User: The target is the NusG antitermination factor from Hyphomicrobium.

Target sequence: MSIGGVDGAEWKPCWVVVNAQAHREFVAASNLKKQGYEIYAPVIRKTTRHARISRESLTPLFPGYLFARWTAPDMRWRPILSTVGIRSIVRNGNEPSRLDGAIVDALKAREKDGVIVRAESQREIGQIVRFARGPFDGIAAEIVELCDKDRLVVLMTLLNRPTKVTVLEDQLSAC

Starting minibinder sequence: DEEKRREVERLHHEGLQLFEEAYRKEGKPSDKFLDKLIEHMGRLLAAARNGDIDQLKIVIEELKQ

Predicted starting complex, target first:
């Protein structure tokens, strides 16, 4: 594909998938922005509990990855590789792998106040769901409470008793 | 070890191509479709970061469906 050709080609902006060093996604994004790159580093809200204390934080939607917009065919991407916090760029041979801008736009359209919200969080009280992993894999349960973005309370039968269990969204099947 | 890295890169790139193709084929993606796409992308990227060839192959196979 002759994208970036000087003659006759309609080049479209796209995104480069950038691999950041572990736990340096936000530092890497900040450094790249200071260099003038347009960076998208999607985040999702995560709730953690330690000693019965709940804490919310923003974590990378894709740990270890961020996106840099490739705005012109002759844009230099090599300076990205020398930036503090960057490990590599996802490649196909000697070229960066490209991600269609429409996909990044779709991700941004899933944001509320700058934070990704999943459509499956549109789960409803009364809905029947199934576990996809963990100790309850394959078991069906009814949603009885929607907590935060990652958690919900389900009603299921355990040892012939109706039991409420707080579960993580990612333990449940899609659909 | 070098062969493993090359295989991870190959599978990673293949997964991204399938991901893009699936998005383009949908035309007018629903919120449910986008959630599935985000989930698969997350699994692909995590598998690639971990060098998990088996998981990469699983995600790729699911994307072909």

Expert: Every structure and binding outcome discussed here is a computational prediction, and none comes from an assay.

User: With the starting binder as the baseline, what does the change M41D do?

Expert: M41D is expected to reduce affinity greatly. Met41, on the binder's second helix, rests against the target's Phe62, Phe67 and Leu99, while the aspartate candidate cannot be placed reliably on the target. Burying a charge among these nonpolar side chains is probably too costly.

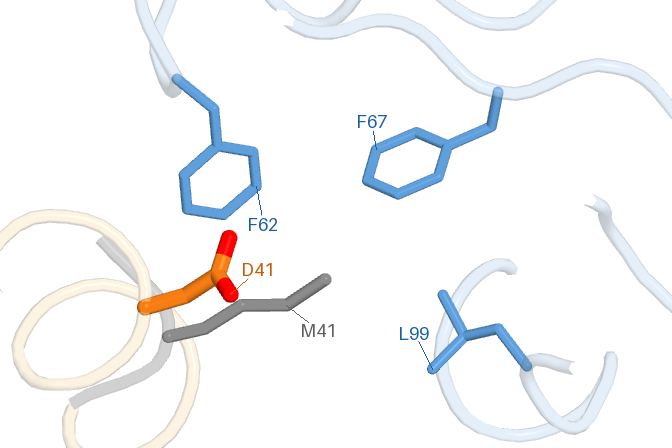
M41D overlaid on the baseline's pose, with the old side chain gray, the new one orange, and target Phe62, Phe67 and Leu99 blue. Throughout, dashed lines are the polar contacts of just the one model drawn; the text follows the consensus of the predictions, so the two can differ.

User: What about H13S, on the first helix?

Expert: Predicted affinity stays about the same, so His13 remains. Serine keeps histidine's contact and hydrogen bond with target Asn92, suggesting that a small polar group can do this job.

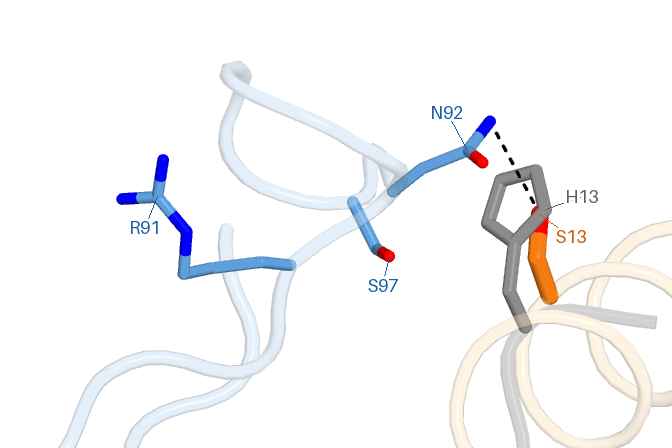
H13S beside target Arg91, Asn92 and Ser97.

User: How does L45F fare?

Expert: It is expected to enhance affinity greatly, and this candidate becomes the baseline. On the binder's second helix, Leu45 touches target Phe62 and Tyr65, with a backbone hydrogen bond to the latter. Phenylalanine gives up that bond but keeps both neighbors and also reaches target Val17 and Phe67. The broad ring probably fills this largely aromatic patch more completely. Other contacts shift too: binder Leu16 now meets target Val17, and binder Met41 trades target Phe67 for Ile103.

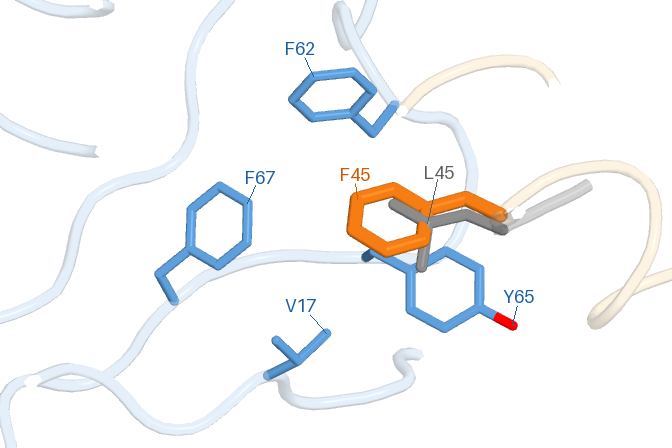
L45F among target Val17, Phe62, Tyr65 and Phe67.

User: What happens with H12R?

Expert: Affinity is expected to fall, so the change is dropped. His12, on the binder's first helix, lies against target Tyr65 and Val90, and arginine retains only Val90. Binder Glu9 also loses contact with target Arg91, and binder His13 loses its hydrogen bond to target Asn92. The long, charged side chain may disturb the fit along this loop.

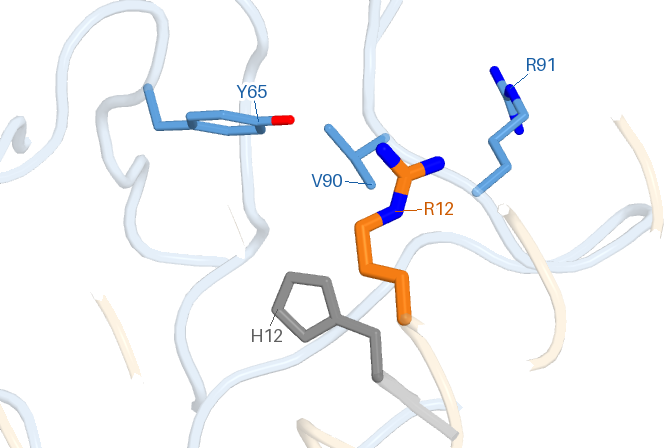
H12R with target Tyr65, Val90 and Arg91.

User: And M41L?

Expert: This change is expected to reduce affinity, and methionine stays. Binder Met41 spans target Phe62 and Ile103, whereas leucine reaches only Phe62. Binder Phe19 and Glu20 pick up contacts with target Ile103, apparently without compensating. Being nonpolar seems insufficient here, where methionine's flexible, unbranched chain may fit better.

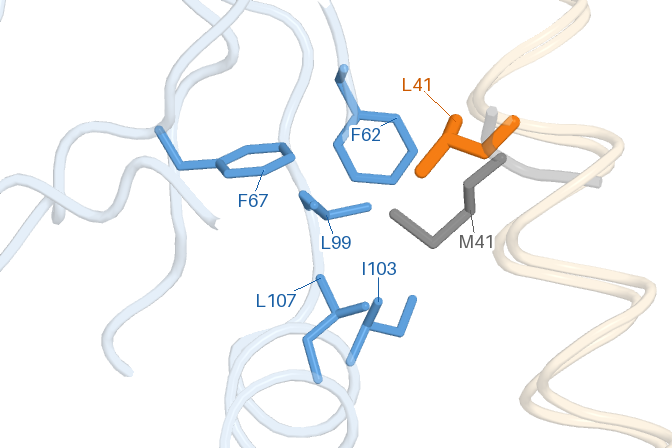
M41L near target Phe62, Phe67, Leu99, Ile103 and Leu107.

User: Does reversing a charge with E39K matter?

Expert: It is expected to leave affinity much as it is, and is not kept. Glu39, on the binder's second helix, sits near the similarly charged target Asp170. Lysine removes that pairing but finds no lasting partner, so any repulsion is probably mild.

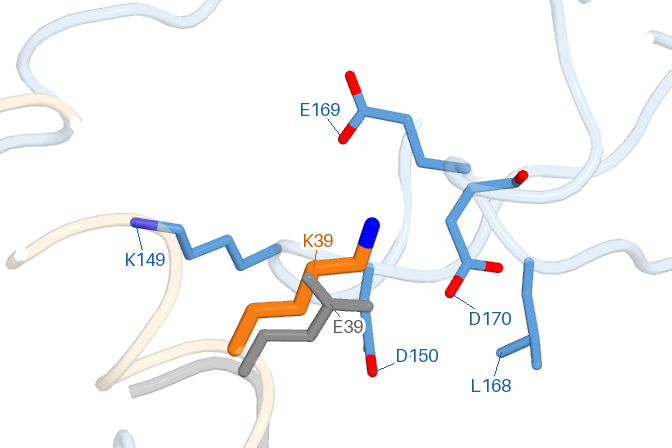
E39K with target Lys149, Asp150, Leu168, Glu169 and Asp170.

User: What does E20N do?

Expert: E20N is expected to enhance affinity, and it joins L45F in the baseline. Glu20, on the binder's first helix, holds a negative charge against target Asp100. Asparagine keeps the contact and forms hydrogen bonds to the target backbone at Arg98 and Asp100. The neutral amide probably helps both by relieving repulsion and by pairing with the loop's main chain.

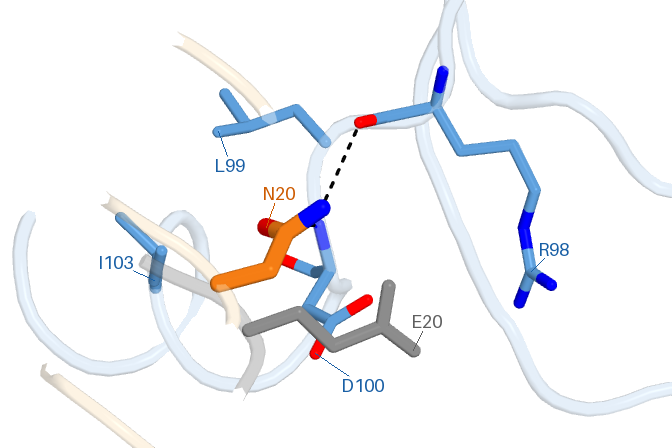
E20N beside target Arg98, Leu99, Asp100 and Ile103.

User: How about R24N, one helical turn along?

Expert: Little difference in affinity is expected, so arginine stays. The salt bridge from binder Arg24 to target Asp100 becomes a hydrogen bond, which appears to serve about equally well.

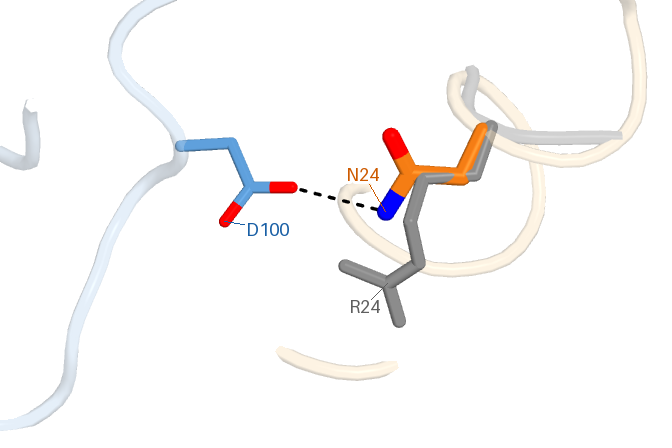
R24N next to target Asp100.

User: And E9D?

Expert: Expected affinity holds steady, and so does the baseline. Glu9, early in the binder's first helix, leans on target Arg91, which the shorter aspartate only grazes. That contact seems to contribute little.

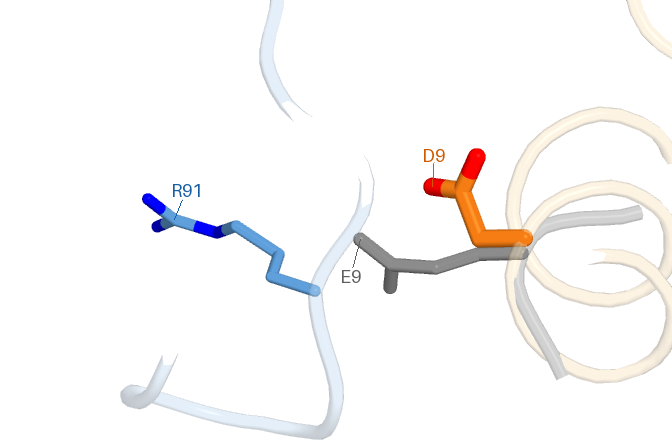
E9D next to target Arg91.

User: What comes of D35W?

Expert: The candidate is predicted to bind about as well as the baseline and is not adopted. Asp35, on the binder's second helix, forms a salt bridge with target Arg110. Tryptophan instead lies along target Ile116, Val117 and Arg118, while binder Asp31 takes over the bridge. The gains and losses may cancel.

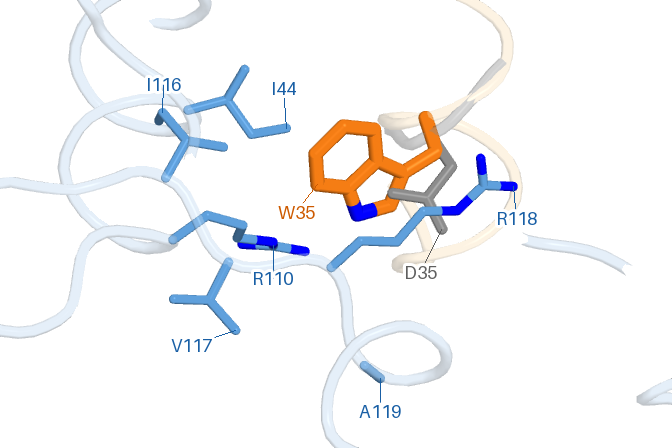
D35W with target Ile44, Arg110, Ile116, Val117, Arg118 and Ala119.

User: What is the outcome for H12A?

Expert: No real shift in affinity is expected, and histidine is retained. Alanine loses target Tyr65 and scarcely reaches Val90, while binder Leu16 gains contacts with target Ser97 and Arg98. The ring appears dispensable, so losing Tyr65 is unlikely by itself to explain the H12R result.

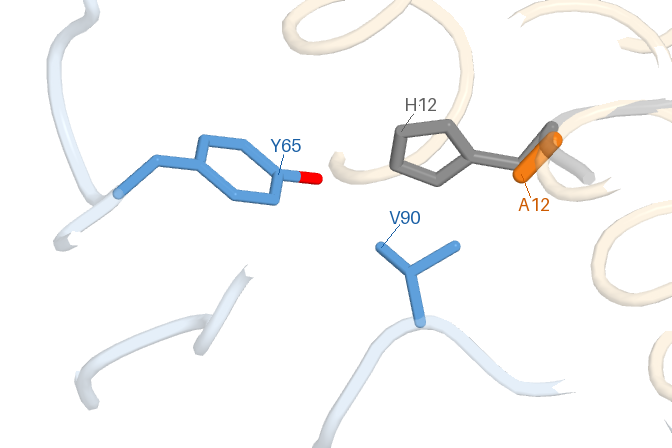
H12A beside target Tyr65 and Val90.

User: And H12L?

Expert: This too is expected to leave affinity level, so the baseline stands. Leucine covers target Tyr65 and Val90 as histidine does. Binder Glu9 gains a hydrogen bond to the backbone of target Arg91, while binder Leu16 and Arg49 let go of target Val90 and Tyr65, respectively.

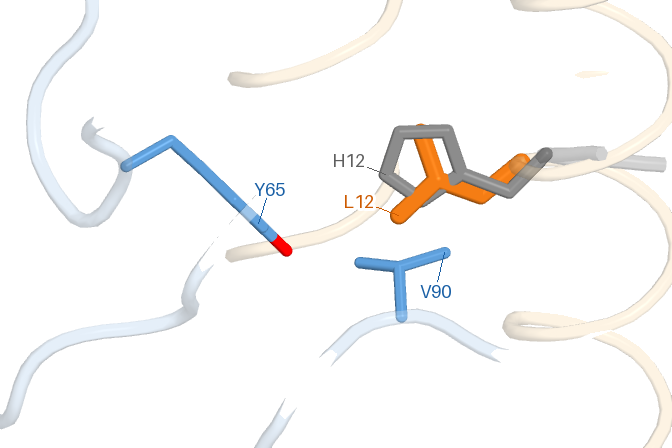
H12L with target Tyr65 and Val90.

User: How does L34V compare?

Expert: Its predicted affinity is similar, and leucine stays. Leu34, on the binder's second helix, touches target Ala106, and valine touches both Ala106 and Arg110. Either nonpolar side chain seems adequate against this target helix.

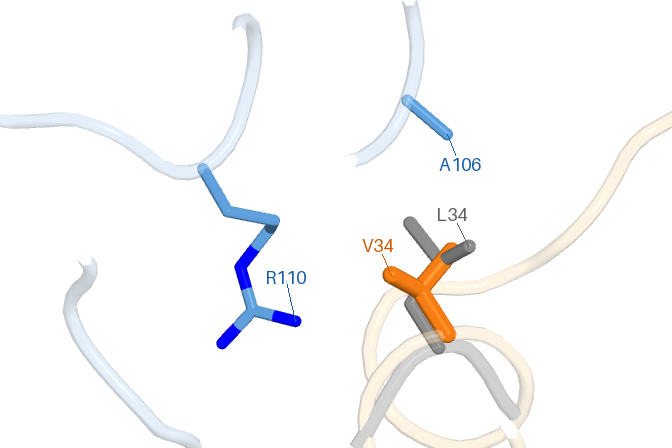
L34V near target Ala106 and Arg110.

User: What about R49K?

Expert: Affinity is expected to be essentially unchanged, so the change is not carried forward. Like Arg49 on the binder's second helix, lysine hydrogen-bonds to the backbone of target Pro63 and keeps the contact and backbone hydrogen bond with target Tyr65. It no longer rests against the proline, apparently at little cost.

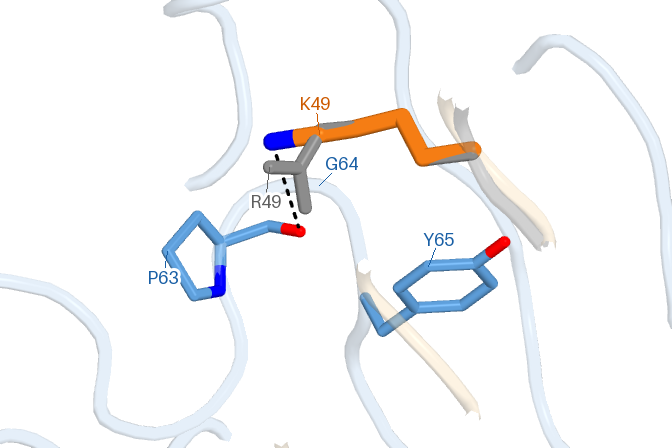
R49K beside target Pro63, Gly64 and Tyr65.

User: What does F45L do in the current baseline?

Expert: Restoring leucine is expected to reduce affinity, so phenylalanine stays. Leucine holds target Phe62 and Tyr65 and regains the backbone hydrogen bond, but loses Val17 and Phe67. This supports the idea that covering the whole patch matters.

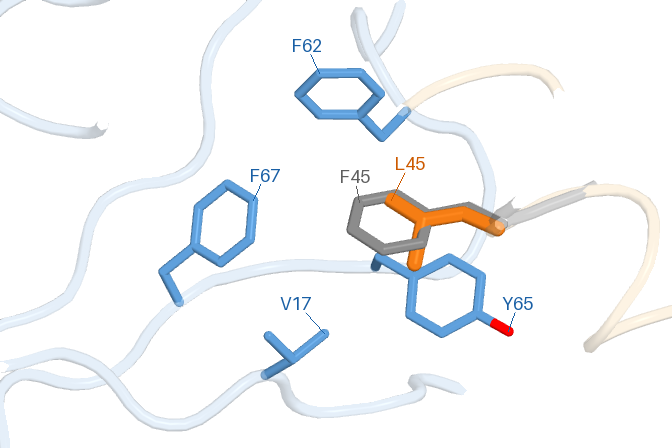
F45L among target Val17, Phe62, Tyr65 and Phe67.

User: And F45I?

Expert: Reduced affinity is expected here as well, and the candidate is set aside. Isoleucine likewise meets only target Phe62 and Tyr65. Binder Met41 also loses target Ile103, and binder Arg49 loosens its hold on target Pro63 and Tyr65. Neither branched side chain seems able to replace the ring.

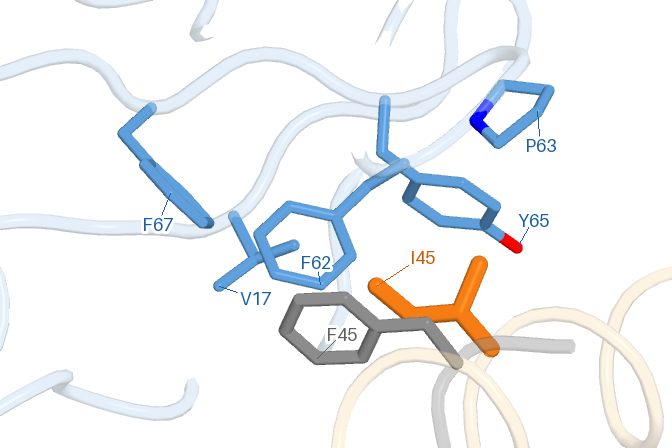
F45I with target Val17, Phe62, Pro63, Tyr65 and Phe67.

User: How does D31E turn out?

Expert: It is expected to have little effect on affinity, so aspartate remains. Asp31, on the binder's second helix, hardly reaches target Arg110, whereas the longer glutamate forms a salt bridge with it. Binder Asp35 already pairs with that arginine, which may limit the benefit.

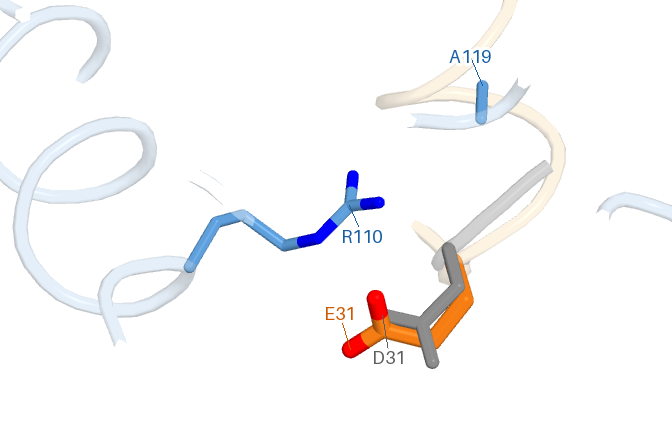
D31E near target Arg110 and Ala119.

User: What happens with H12I?

Expert: Predicted affinity is on a par with the baseline, which is kept. Isoleucine preserves histidine's contacts with target Tyr65 and Val90. As with H12L, binder Leu16 loses target Val90, and binder Arg49 loses its contact and backbone hydrogen bond with target Tyr65.

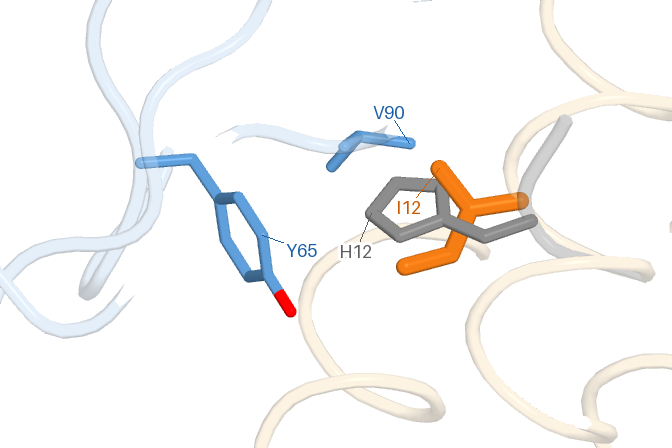
H12I beside target Tyr65 and Val90.

User: And A48I?

Expert: A48I is expected to reduce affinity, so alanine stays. At this position on the binder's second helix, both side chains merely brush target Tyr65. Binder Arg49 loses its contact and backbone hydrogen bond with that tyrosine, but H12L and H12I cause the same loss without penalty, so the contacts do not explain this result.

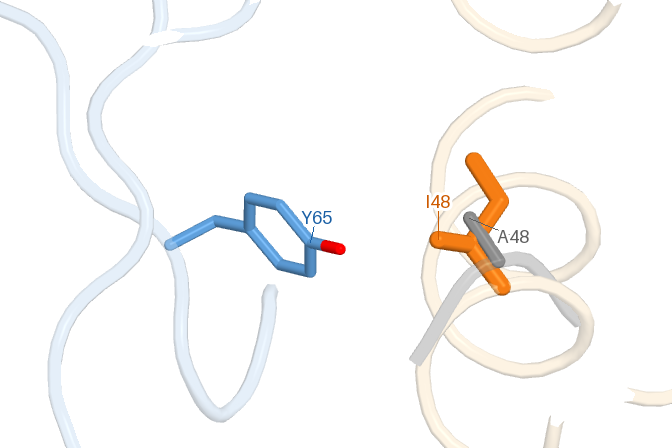
A48I next to target Tyr65, with the baseline binder overlaid on the candidate's pose.

User: Which design is best overall?

Expert: The candidate carrying E20N+L45F, which is expected to have far higher affinity than the starting binder and has a confidently modelled interface.

Final sequence: DEEKRREVERLHHEGLQLFNEAYRKEGKPSDKFLDKLIEHMGRLFAAARNGDIDQLKIVIEELKQ

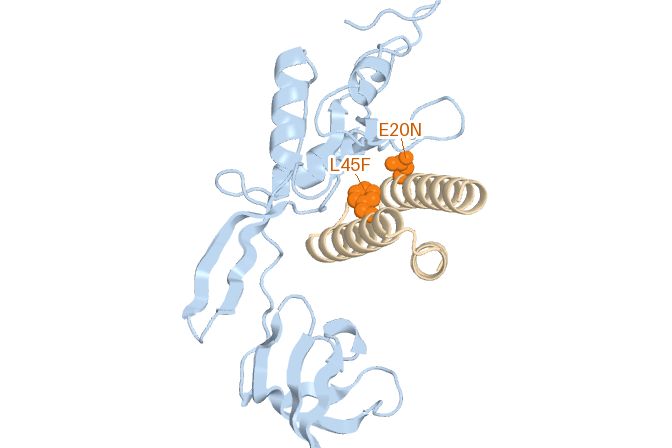
The whole final complex, with the target pale blue, the binder pale orange and the E20N+L45F side chains as orange spheres.

User: What does this target want from a binder?

Expert: The predictions favor a well-fitted nonpolar core on the binder's second helix: an aromatic Phe45 against target Val17, Phe62, Tyr65 and Phe67, and a flexible Met41 spanning target Phe62 and Ile103. On the first helix, they favor a neutral Asn20 that bonds to the target backbone at Arg98 and Asp100. Binder Leu16, Tyr23 and Ile38 extend the nonpolar contact, though no candidate tests them.

Binder positions 9, 13, 24, 31, 34, 35, 39 and 49 tolerate the changes tried without predicted gain, and position 12 accepts histidine, alanine, leucine or isoleucine. The predictions argue most strongly against aspartate at binder position 41, and also against leucine there, leucine or isoleucine at 45, glutamate at 20, arginine at 12 and isoleucine at 48.